# A minibinder for a stress-responsive alpha-beta barrel from Alteromonas: interface notes

The site on this target posed a mixed chemical problem. Acidic and basic side chains sat close together, and between them lay aromatic and aliphatic surface that water covers poorly. A binder therefore had to put charges opposite the right partners, cover the greasy patches, and avoid burying polar groups without a partner. The target was a stress-responsive alpha-beta barrel protein from Alteromonas, and the binder was a 73-residue minibinder. The structures were modelled, and the effects on binding were computed from those models, not measured at the bench.

Target sequence: MTDIKRRQFVTSAGALASFAVLPASASSPSSLPSASAKSSSMKNSMLPPILHMVYFWLNNPGSNEDRAKLIAGLESLKAIPQIHSLHIGVPANTLKRDVIDNSFDVSELMFFESIEAQNEYQSHPIHKQFVEQCSDLWRKVIVRDSVSV

Starting binder sequence: SALDDFVASLPEDLPPGEYQAVKERAWISLRRLYEAGQAGDEDGLSPEEYERAKAALRAYLRRYRREHPDVAQ

Predicted complex (target, then binder):
């Protein structure tokens, strides 16, 4: 079946861009970390300076199977030596507040010792494999990178 | 067909900065077409058409990631 409508729809792809729905909560929170992040340290622990925050929205948000696959893919990233620490999460059941955006399905939070370590992470074969294997699980991803003050 | 219309809706030339918006809109549209087909809507996708539309969308998105490394995540 030849579809002349298909070519018309493709050439009107600009209309698809005009229908692009950016999330209303695409704005990042305040870029300044809290000064209290320098809490007194009986054990001399300090958080590394680079914070990489990632939030994922699944194609199938009701799918426990797809969520589990994404979480497993994120777990595989732990083998990347440049990652200082990694937290994988889902929306927390904290008190309801207007500023809380609980619309995401899975979150990833990583600390890096330097921008160079994060760049090495981004180009690492394990990370590339994660993207290739898991990218079709999510429809939307938001990334926020910050540096400690 | 719904399959043909879906594939035709994917932009041939993706402007810079539009990848994430097109990806999100395409996956939402695909899910809606699948659900319509499961409900018996003639404008929806059969399970076989859904698998083919998914494969087409995955290939489309992968091609743009390979050609535009700055959109890779």
């Amino acid at each position: 079946m030849t579809d002349i409508k298909r070519r018309q729809f493709v050439t009107s792809a600009g209309a698809l861009a005009s229908f692009a729905v950016l999330p209303a909560s695409a704005s990042s929170p305040s870029s300044l970390p809290s000064a209290s992040a320098k809490s007194s340290s009986m054990k001399n622990s300090m958080l590394p300076p680079i914070l990489h925050m990632v939030y994922f929205w699944l194609n199938n948000p009701g799918s426990n199977e797809d969520r589990a696959k994404l979480i497993a893919g994120l777990e595989s990233l732990k083998a990347i030596p440049q990652i200082h620490s990694l937290h994988i999460g889902v929306p927390a059941n904290t008190l309801k507040r207007d500023v809380i955006d609980n619309s995401f399905d899975v979150s990833e939070l990583m600390f890096f010792e330097s921008i160079e370590a994060q760049n090495e992470y981004q180009s690492h074969p394990i990370h590339k494999q994660f993207v290739e294997q898991c990218s079709d699980l999510w429809r939307k991803v938001i990334v926020r990178d910050s540096v400690s003050v | 067909s719904a399959l043909d219309d879906f594939v035709a809706s994917l932009p041939e030339d993706l402007p810079p900065g539009e990848y994430q918006a097109v990806k999100e809109r395409a996956w939402i549209s695909l899910r809606r077409l699948y659900e319509a087909g499961q409900a018996g809507d003639e404008d929806g996708l059969s399970p076989e058409e859904y698998e083919r539309a998914k494969a087409a969308l995955r290939a489309y998105l992968r091609r743009y990631r390979r050609e535009h490394p700055d959109v890779a995540q």

## The starting interface

The target offered three kinds of surface. Its helices carried the acids E132 and D136 along with S135, H127 and F130. Its strands carried the bases R139 and K140 and the greasy residues V54, F56, V141 and V143. W138 and N59 lay in loops.

The binder met this surface mostly with its second and third helices. On helix 2, K23 hydrogen-bonded to S135 and packed on W138 and R139. Next to it, E24 formed a salt bridge with R139, W27 packed on N59, D136 and R139, I28 packed on R139, and R31 packed on P61. On helix 3, R58 paired with D136, while R62 and R65 paired with E132. At the C-terminal end, Q73 made a backbone hydrogen bond to H127 and packed on V141.

This binder was the first working design. Each mutant below was compared with the working design of its moment and replaced it only where the text says so.

## W to M at position 27

The mutation from W to M at position 27, on helix 2, lowered predicted affinity. In the working design, W27 packed on the target's N59, D136 and R139. M27 had no reliably modelled position, so its new contacts could not be read. Methionine is greasy but lacks the broad aromatic surface of tryptophan, which may be why it was a poor substitute. The working design kept W27.

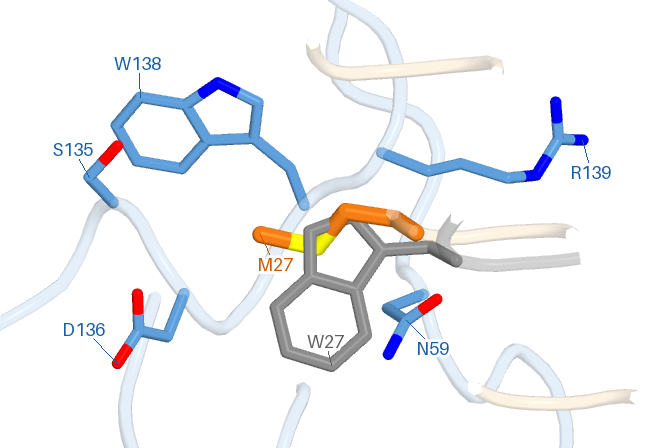
W to M at position 27, with the target's N59, S135, D136, W138 and R139; the old side chain is gray, the new one orange and the target's residues blue. The close-ups each come from a single predicted structure, whose polar contacts are dashed; a bond that most other predictions lack is treated as absent in the text.

## Q to Y at position 73

Changing Q to Y at position 73, the last residue of the binder, was predicted to be advantageous. Q73 had held H127 through a backbone hydrogen bond and packed on V141. After a shift in the pose, Y73 packed on F56, H127 and W138 instead. The binder's R62 gained a salt bridge with D136, while I28 lost its packing on R139. An aromatic ring probably suited the aromatic neighbors here better than glutamine's polar chain did. Y73 was carried forward into the working design.

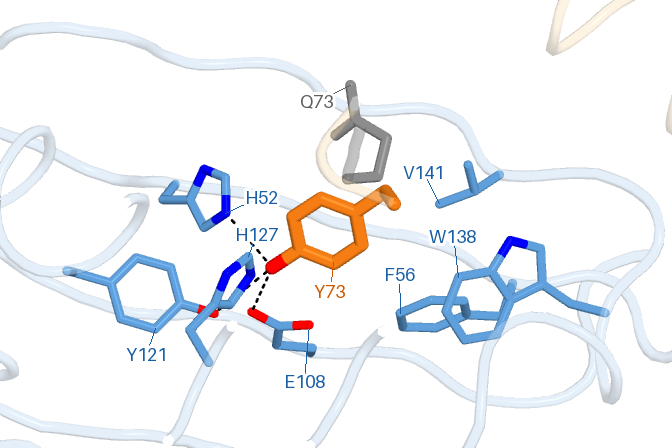
Q to Y at position 73, with the target's H52, F56, E108, Y121, H127, W138 and V141.

## K to I at position 23

With K changed to I at position 23, the mutant was predicted to bind much more weakly. K23, on helix 2, had hydrogen-bonded to the backbone of S135 and W138 and to the side chain of S135, and had packed on W138. I23 could not be placed with confidence. Isoleucine's side chain cannot form hydrogen bonds, so the likely cost was the loss of those polar contacts. K23 stayed.

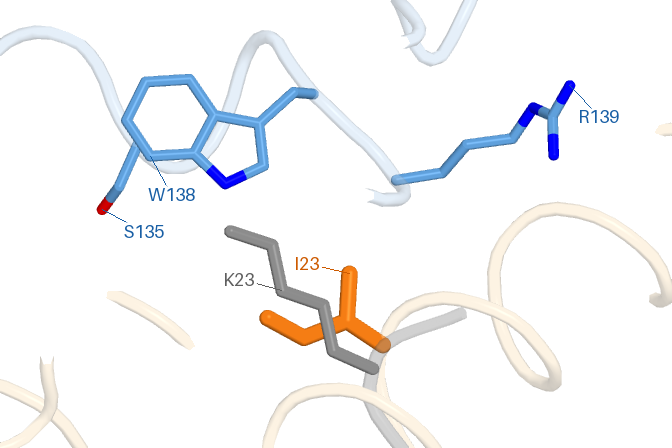
K to I at position 23, beside the target's S135, W138 and R139.

## R to V at position 31

The R to V mutation at position 31, further along helix 2, was predicted to be highly damaging. R31 had made a hydrogen bond to the target's N60, and the model gave no dependable position for V31. Valine's side chain cannot replace a hydrogen bond, which fits the direction of the change. Whether one lost contact accounts for so large a drop is less clear. The working design was unchanged.

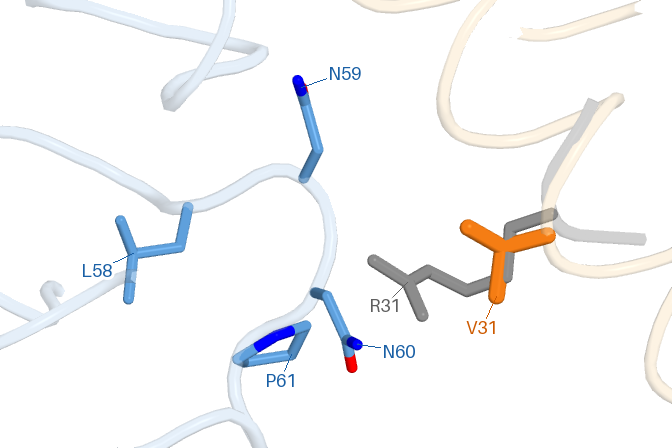
R to V at position 31, near the target's L58, N59, N60 and P61.

## A to D at position 72

Replacing A with D at position 72, next to the C-terminal tyrosine, gave higher predicted affinity. A72 had only grazed H127, whereas D72 hydrogen-bonded to W138 and packed on it. Elsewhere, E24 and I28 now packed on R139 and D70 gained a hydrogen bond to Q122, while K23 lost its hydrogen bond to the side chain of S135. A plausible reason for the gain is that aspartate, unlike alanine, has a polar side chain that can hydrogen-bond. The working design now carried both D72 and Y73.

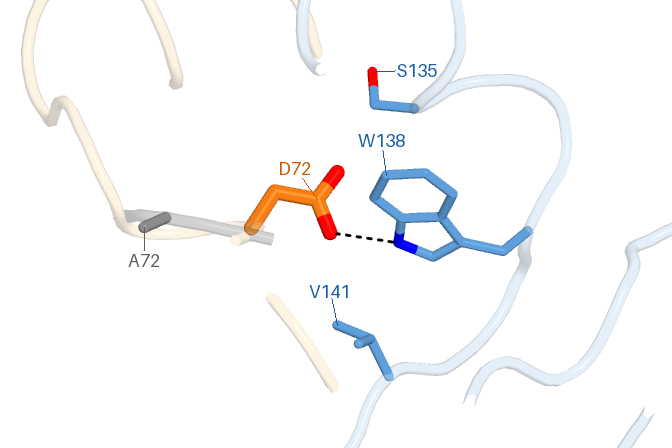
A to D at position 72, with the old binder laid onto the new pose and the target's S135, W138 and V141 shown.

## E to L at position 24

The mutant with L in place of E at position 24 was predicted to bind far more weakly. In the working design, E24 formed a salt bridge with the target's R139 and packed on both R139 and K140. L24 had no trustworthy position in the model. Leucine carries no charge, so it probably left the basic R139 without its partner. E24 was retained.

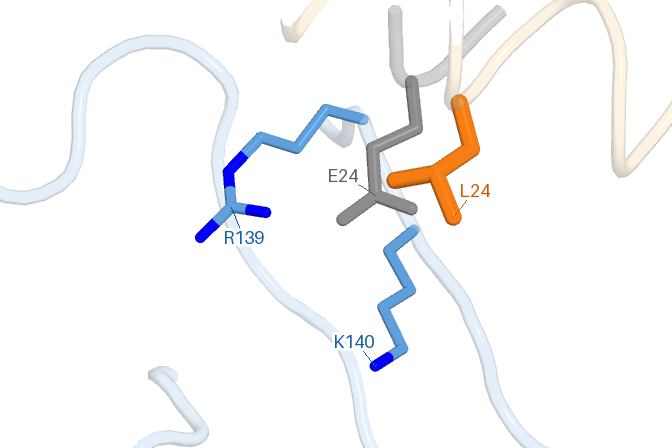
E to L at position 24, facing the target's R139 and K140.

## Y to D at position 73

Predicted affinity was lower when Y became D at position 73. By this stage Y73 was deeply engaged. It hydrogen-bonded to H52, E108 and Y121, made a backbone hydrogen bond to Q122, and packed on a largely greasy group that included V54, F56, F130, V131 and V143. D73 kept only packing on H127.

K23 and D72 each gained a hydrogen bond to S135, but E24 and I28 lost their packing on R139, and D70 lost its bond to Q122. A small, charged side chain was presumably ill suited to greasy surroundings. The working design kept Y73.

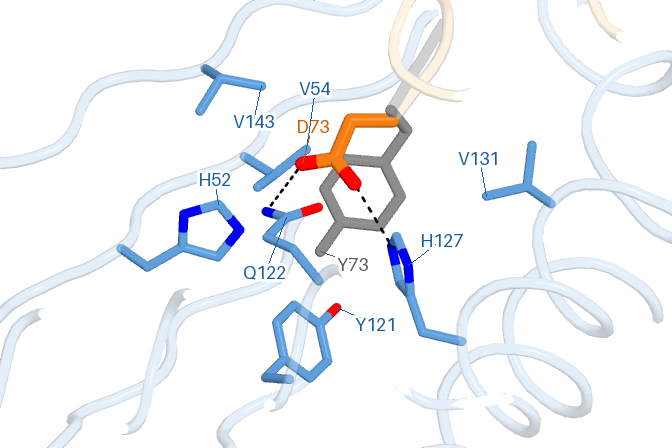
Y to D at position 73, among the target's H52, V54, Y121, Q122, H127, V131 and V143.

## D to N at position 13

Mutating D to N at position 13, in a binder loop, was predicted to be tolerated, with affinity about the same. Neither D13 nor N13 made a steady contact with the target. With no partner nearby, removing the charge probably had little to disturb. The mutation was not carried forward.

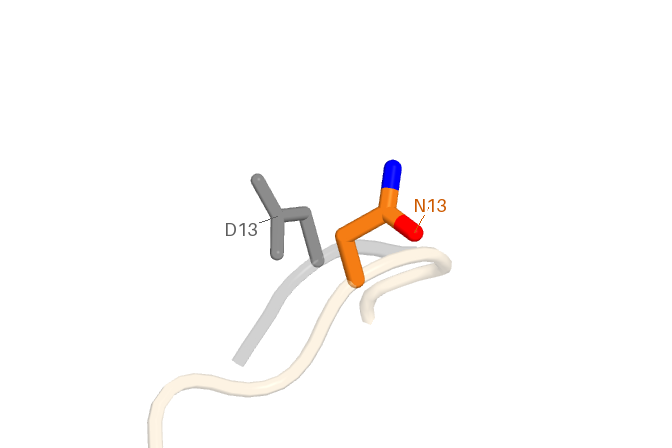
D to N at position 13, where no target residue is close enough to be drawn.

## E to Y at position 24 with Y to V at position 73

This double mutant, E to Y at position 24 and Y to V at position 73, was predicted to bind far more weakly. Y24 still packed on R139 but lost the salt bridge and the packing on K140. V73 packed on F56, W138 and V141, without the hydrogen bonds of Y73. K23 gained a hydrogen bond to S135, and D70 lost its contacts with Q122.

Valine is greasy but cannot hydrogen-bond through its side chain, and tyrosine at 24 brings no negative charge, so either change could have contributed. The pair does not show how the loss was divided. Neither mutation was kept.

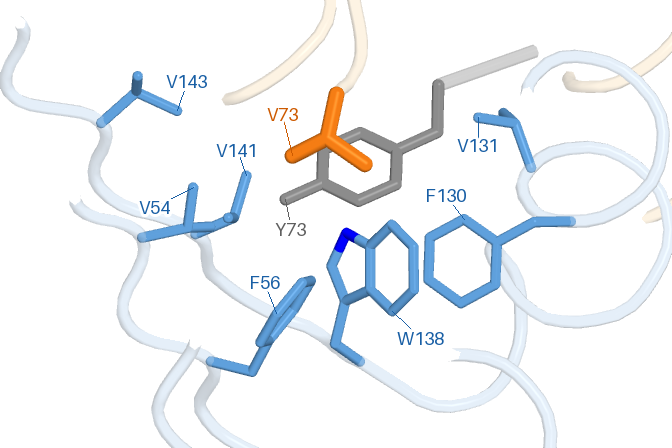
Y to V at position 73, from the double mutant, with the target's V54, F56, F130, V131, W138, V141 and V143.

## E to N at position 24 with Y to Q at position 73

Combining E to N at position 24 with Y to Q at position 73 was predicted to be severely damaging. N24 still hydrogen-bonded to R139, by side chain and by backbone, but the salt bridge was gone. The pose shifted, Q73 only skimmed Q122, H127 and V143, and D70 lost Q122. Asparagine is polar but neutral, so hydrogen bonding may not have made up for the missing charge. This mutant alone could not separate the two effects, and the working design stood.

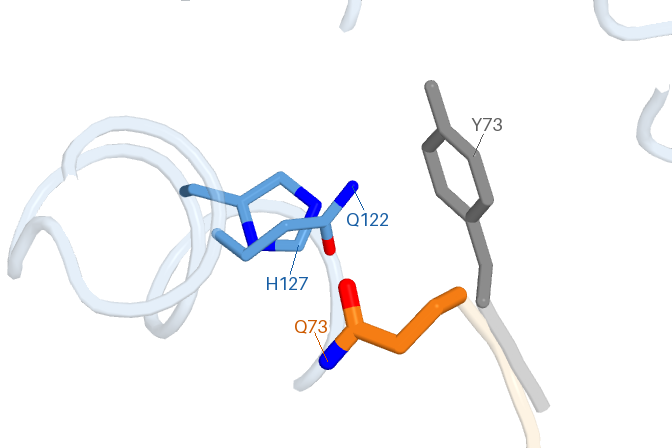
Y to Q at position 73, from the double mutant, with the old binder laid onto the new pose and the target's Q122 and H127 shown.

## Q to Y at position 20 with R to Y at position 62

Q to Y at position 20 and R to Y at position 62, made together, gave much lower predicted affinity. Y20 gained packing on V141, where Q20 had made only marginal contact. On helix 3, R62 had formed salt bridges with E132 and D136, and Y62 merely brushed E132. I28 also lost its packing on R139, and D70 its contacts with Q122. Losing a positive charge beside two acids may have hurt, but the pair leaves the blame undivided. Q20 and R62 remained.

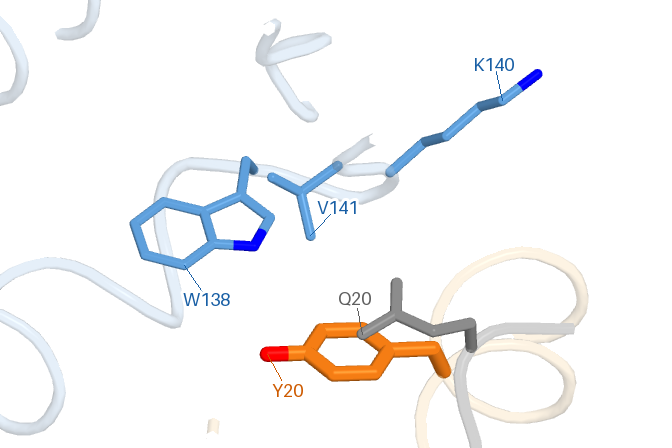
Q to Y at position 20, from the double mutant, near the target's W138, K140 and V141.

## R to H at position 62

R to H at position 62 alone left predicted affinity about the same. The salt bridges from R62 to E132 and D136 disappeared, and H62 made no steady contact with the target. The likeliest reading is that these charge pairs, though sensible on paper, added little to the computed result. R62 stayed in the working design.

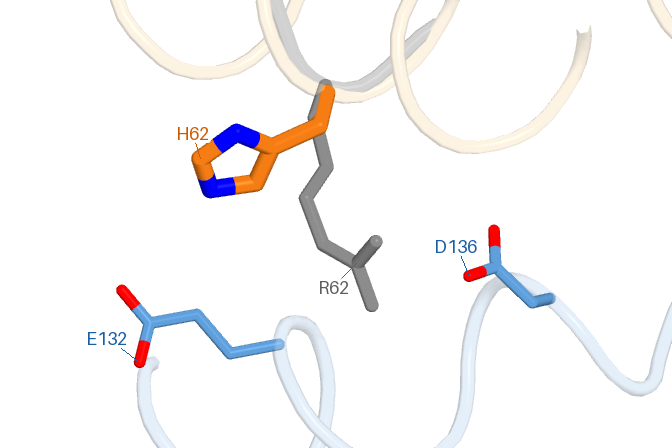
R to H at position 62, opposite the target's E132 and D136.

## E to Y at position 24 with W to N at position 27

The mutant carrying E to Y at position 24 and W to N at position 27 was predicted to bind far more weakly. It gave up the E24 salt bridge with R139 and the packing of W27 on N59, D136 and R139. Neither new side chain had a confident position. Asparagine is much smaller than tryptophan and tyrosine lacks glutamate's charge, so both changes were plausible sources of harm, in unknown proportion. Neither was adopted.

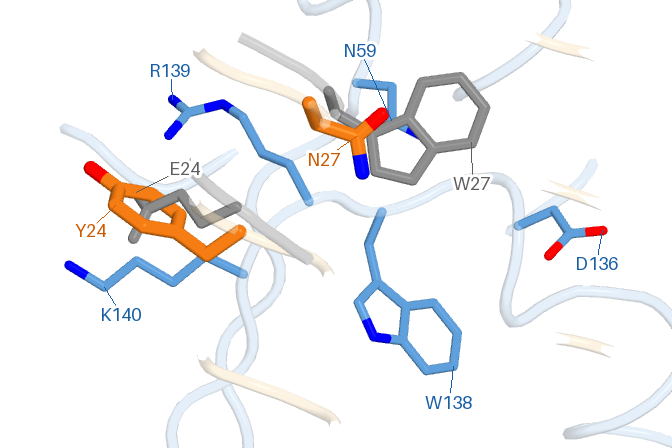
E to Y at position 24 and W to N at position 27, with the target's N59, D136, W138, R139 and K140.

## Y to Q at position 73, alone

On its own, Y to Q at position 73 was predicted to be damaging. Q73 packed only on H127, losing the tyrosine's hydrogen bonds and its wide packing. K23 and D72 gained hydrogen bonds to S135, but E24 and I28 no longer packed on R139, and D70 lost its bond to Q122. Glutamine is polar but has no ring to cover the greasy surface. The drop was smaller than when E24 was also changed to N, which suggests that the change at 24 added harm of its own. Y73 was kept.

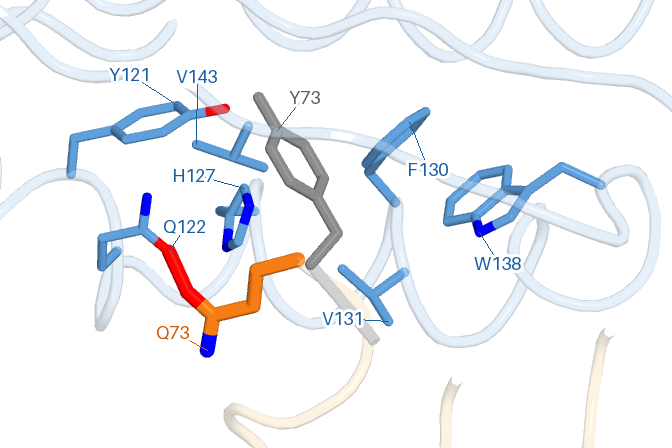
Y to Q at position 73, with the target's Y121, Q122, H127, F130, V131, W138 and V143.

## R to N at position 62

The R to N mutation at position 62 was predicted to be tolerated, with no real change in affinity. N62 lost both salt bridges and came only marginally near D136, and D70 lost its contacts with Q122. As with histidine, a neutral side chain seemed to suffice here, probably because the charge pairs contributed little. The working design still carried R62.

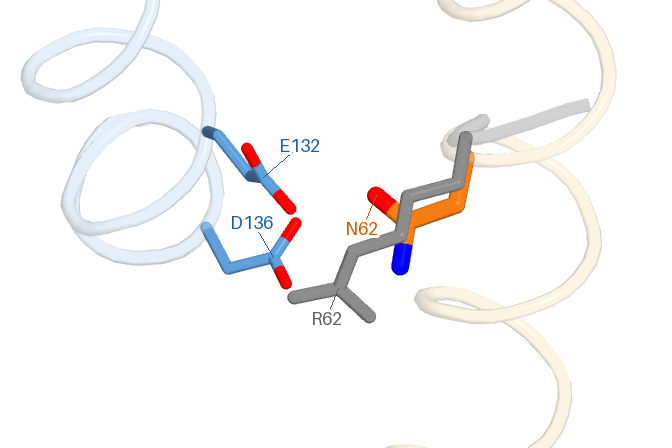
R to N at position 62, with the target's E132 and D136.

## S to A at position 29 with R to K at position 58

With S to A at position 29 and R to K at position 58, the mutant was predicted to bind more tightly. The contacts do not explain why. Position 29 touched nothing on the target before or after. K58 still packed on D136, but the salt bridge made by R58 was no longer seen. D70 lost its contacts with Q122, and Y73 its packing on W138. Nothing here separates the two mutations, so neither can claim the gain. Both entered the working design.

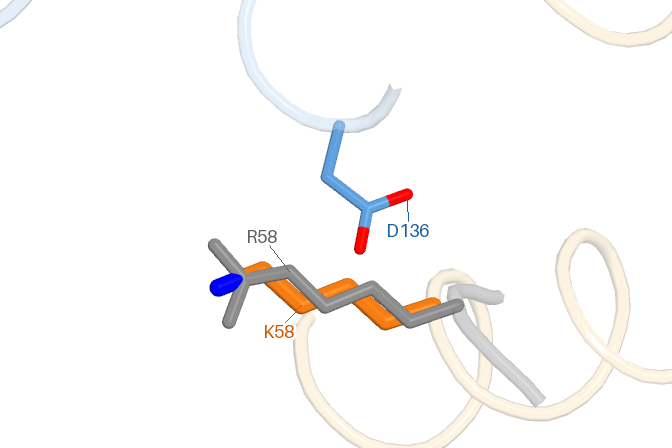
R to K at position 58, from the double mutant, beside the target's D136.

## Y to Q at position 73, with A29 and K58 in place

Repeated in the updated working design, Y to Q at position 73 again lowered predicted affinity. Q73 once more packed only on H127, in place of the tyrosine's hydrogen bonds to H52, E108 and Y121 and its greasy contacts. E24 lost its packing on R139, and W27 its packing on D136. The same inference held: glutamine has no aromatic ring to fill this spot. Y73 remained.

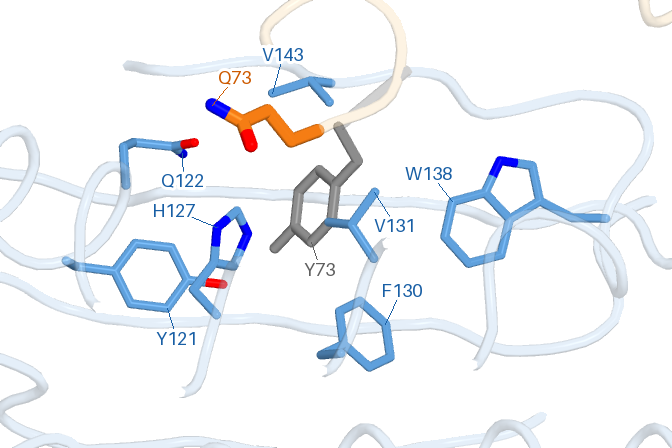
Y to Q at position 73 in the background with A29 and K58, with the target's Y121, Q122, H127, F130, V131, W138 and V143.

## E to T at position 24

E to T at position 24 was predicted to be highly damaging. T24 made a hydrogen bond to the backbone of R139, but the salt bridge and the packing on R139 and K140 were gone. K23 also lost its packing on R139, W27 its packing on D136, and D72 its hydrogen bond to W138. Threonine is short and neutral, so it probably could not stand in for glutamate against a basic partner. E24 was kept.

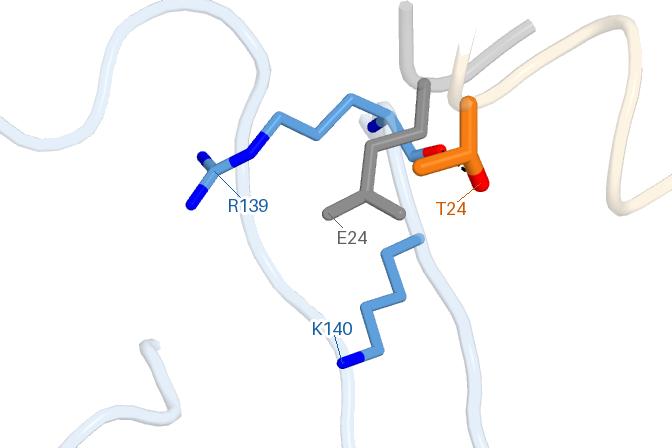
E to T at position 24, with the target's R139 and K140.

## K to Y at position 23 with E to L at position 24

Changing K to Y at position 23 together with E to L at position 24 gave far lower predicted affinity. The working design lost K23's hydrogen bonds to the backbone of S135 and W138, as well as E24's salt bridge with R139. Neither replacement could be placed confidently. Leucine's lack of charge probably mattered, since E to L alone had already been predicted to be very damaging in an earlier background. The share due to Y23 is unknown. The working design was left as it was.

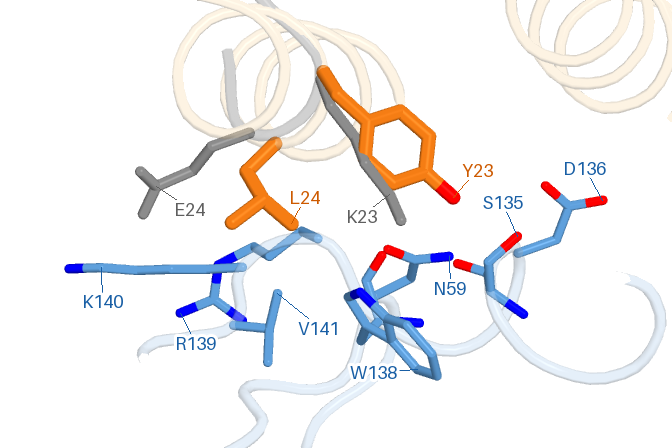
K to Y at position 23 and E to L at position 24, laid onto the earlier design's pose, with the target's N59, S135, D136, W138, R139, K140 and V141.

## The final design

The best design overall was the working design that carried A29, K58, D72 and Y73. It was predicted to bind far more tightly than the starting binder, through a confidently modelled interface.

Final binder sequence: SALDDFVASLPEDLPPGEYQAVKERAWIALRRLYEAGQAGDEDGLSPEEYERAKAALKAYLRRYRREHPDVDY

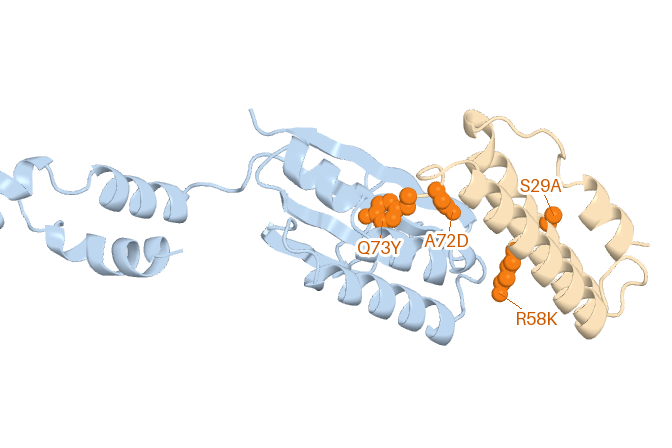
The whole final complex, with the target in pale blue, the binder in pale orange and the side chains that differ from the start as orange spheres.

## What this target wanted from a binder

The predictions favored an aromatic residue with a hydroxyl at position 73. Tyrosine reached the greasy group around V54, F56, F130, V131 and V143 while hydrogen-bonding to H52, E108 and Y121. Glutamine and aspartate both did worse there, and valine was seen only alongside a change at 24. Next door, aspartate at 72 was favored over alanine, with W138 as its partner.

On helix 2, the predictions favored an acid at 24 to face R139. Leucine and threonine were very damaging on their own, and the pairs containing asparagine or tyrosine there also fared very badly. Lysine suited 23, where it reached the backbone of S135 and W138. Isoleucine was a poor swap, and tyrosine was tested only in a pair. Tryptophan was preferred to methionine at 27, and arginine to valine at 31. Neutral or greasy replacements for the charged residues at 23, 24 and 31 are best avoided.

Position 62 was more forgiving. Histidine and asparagine were tolerated, although tyrosine appeared in a damaging pair with Y20. The gain from A29 and K58 belongs to the pair until each is tested alone. The broader lesson is that a visible salt bridge was not always worth much: the one at 24 seemed essential, while those at 62 could be lost at little predicted cost.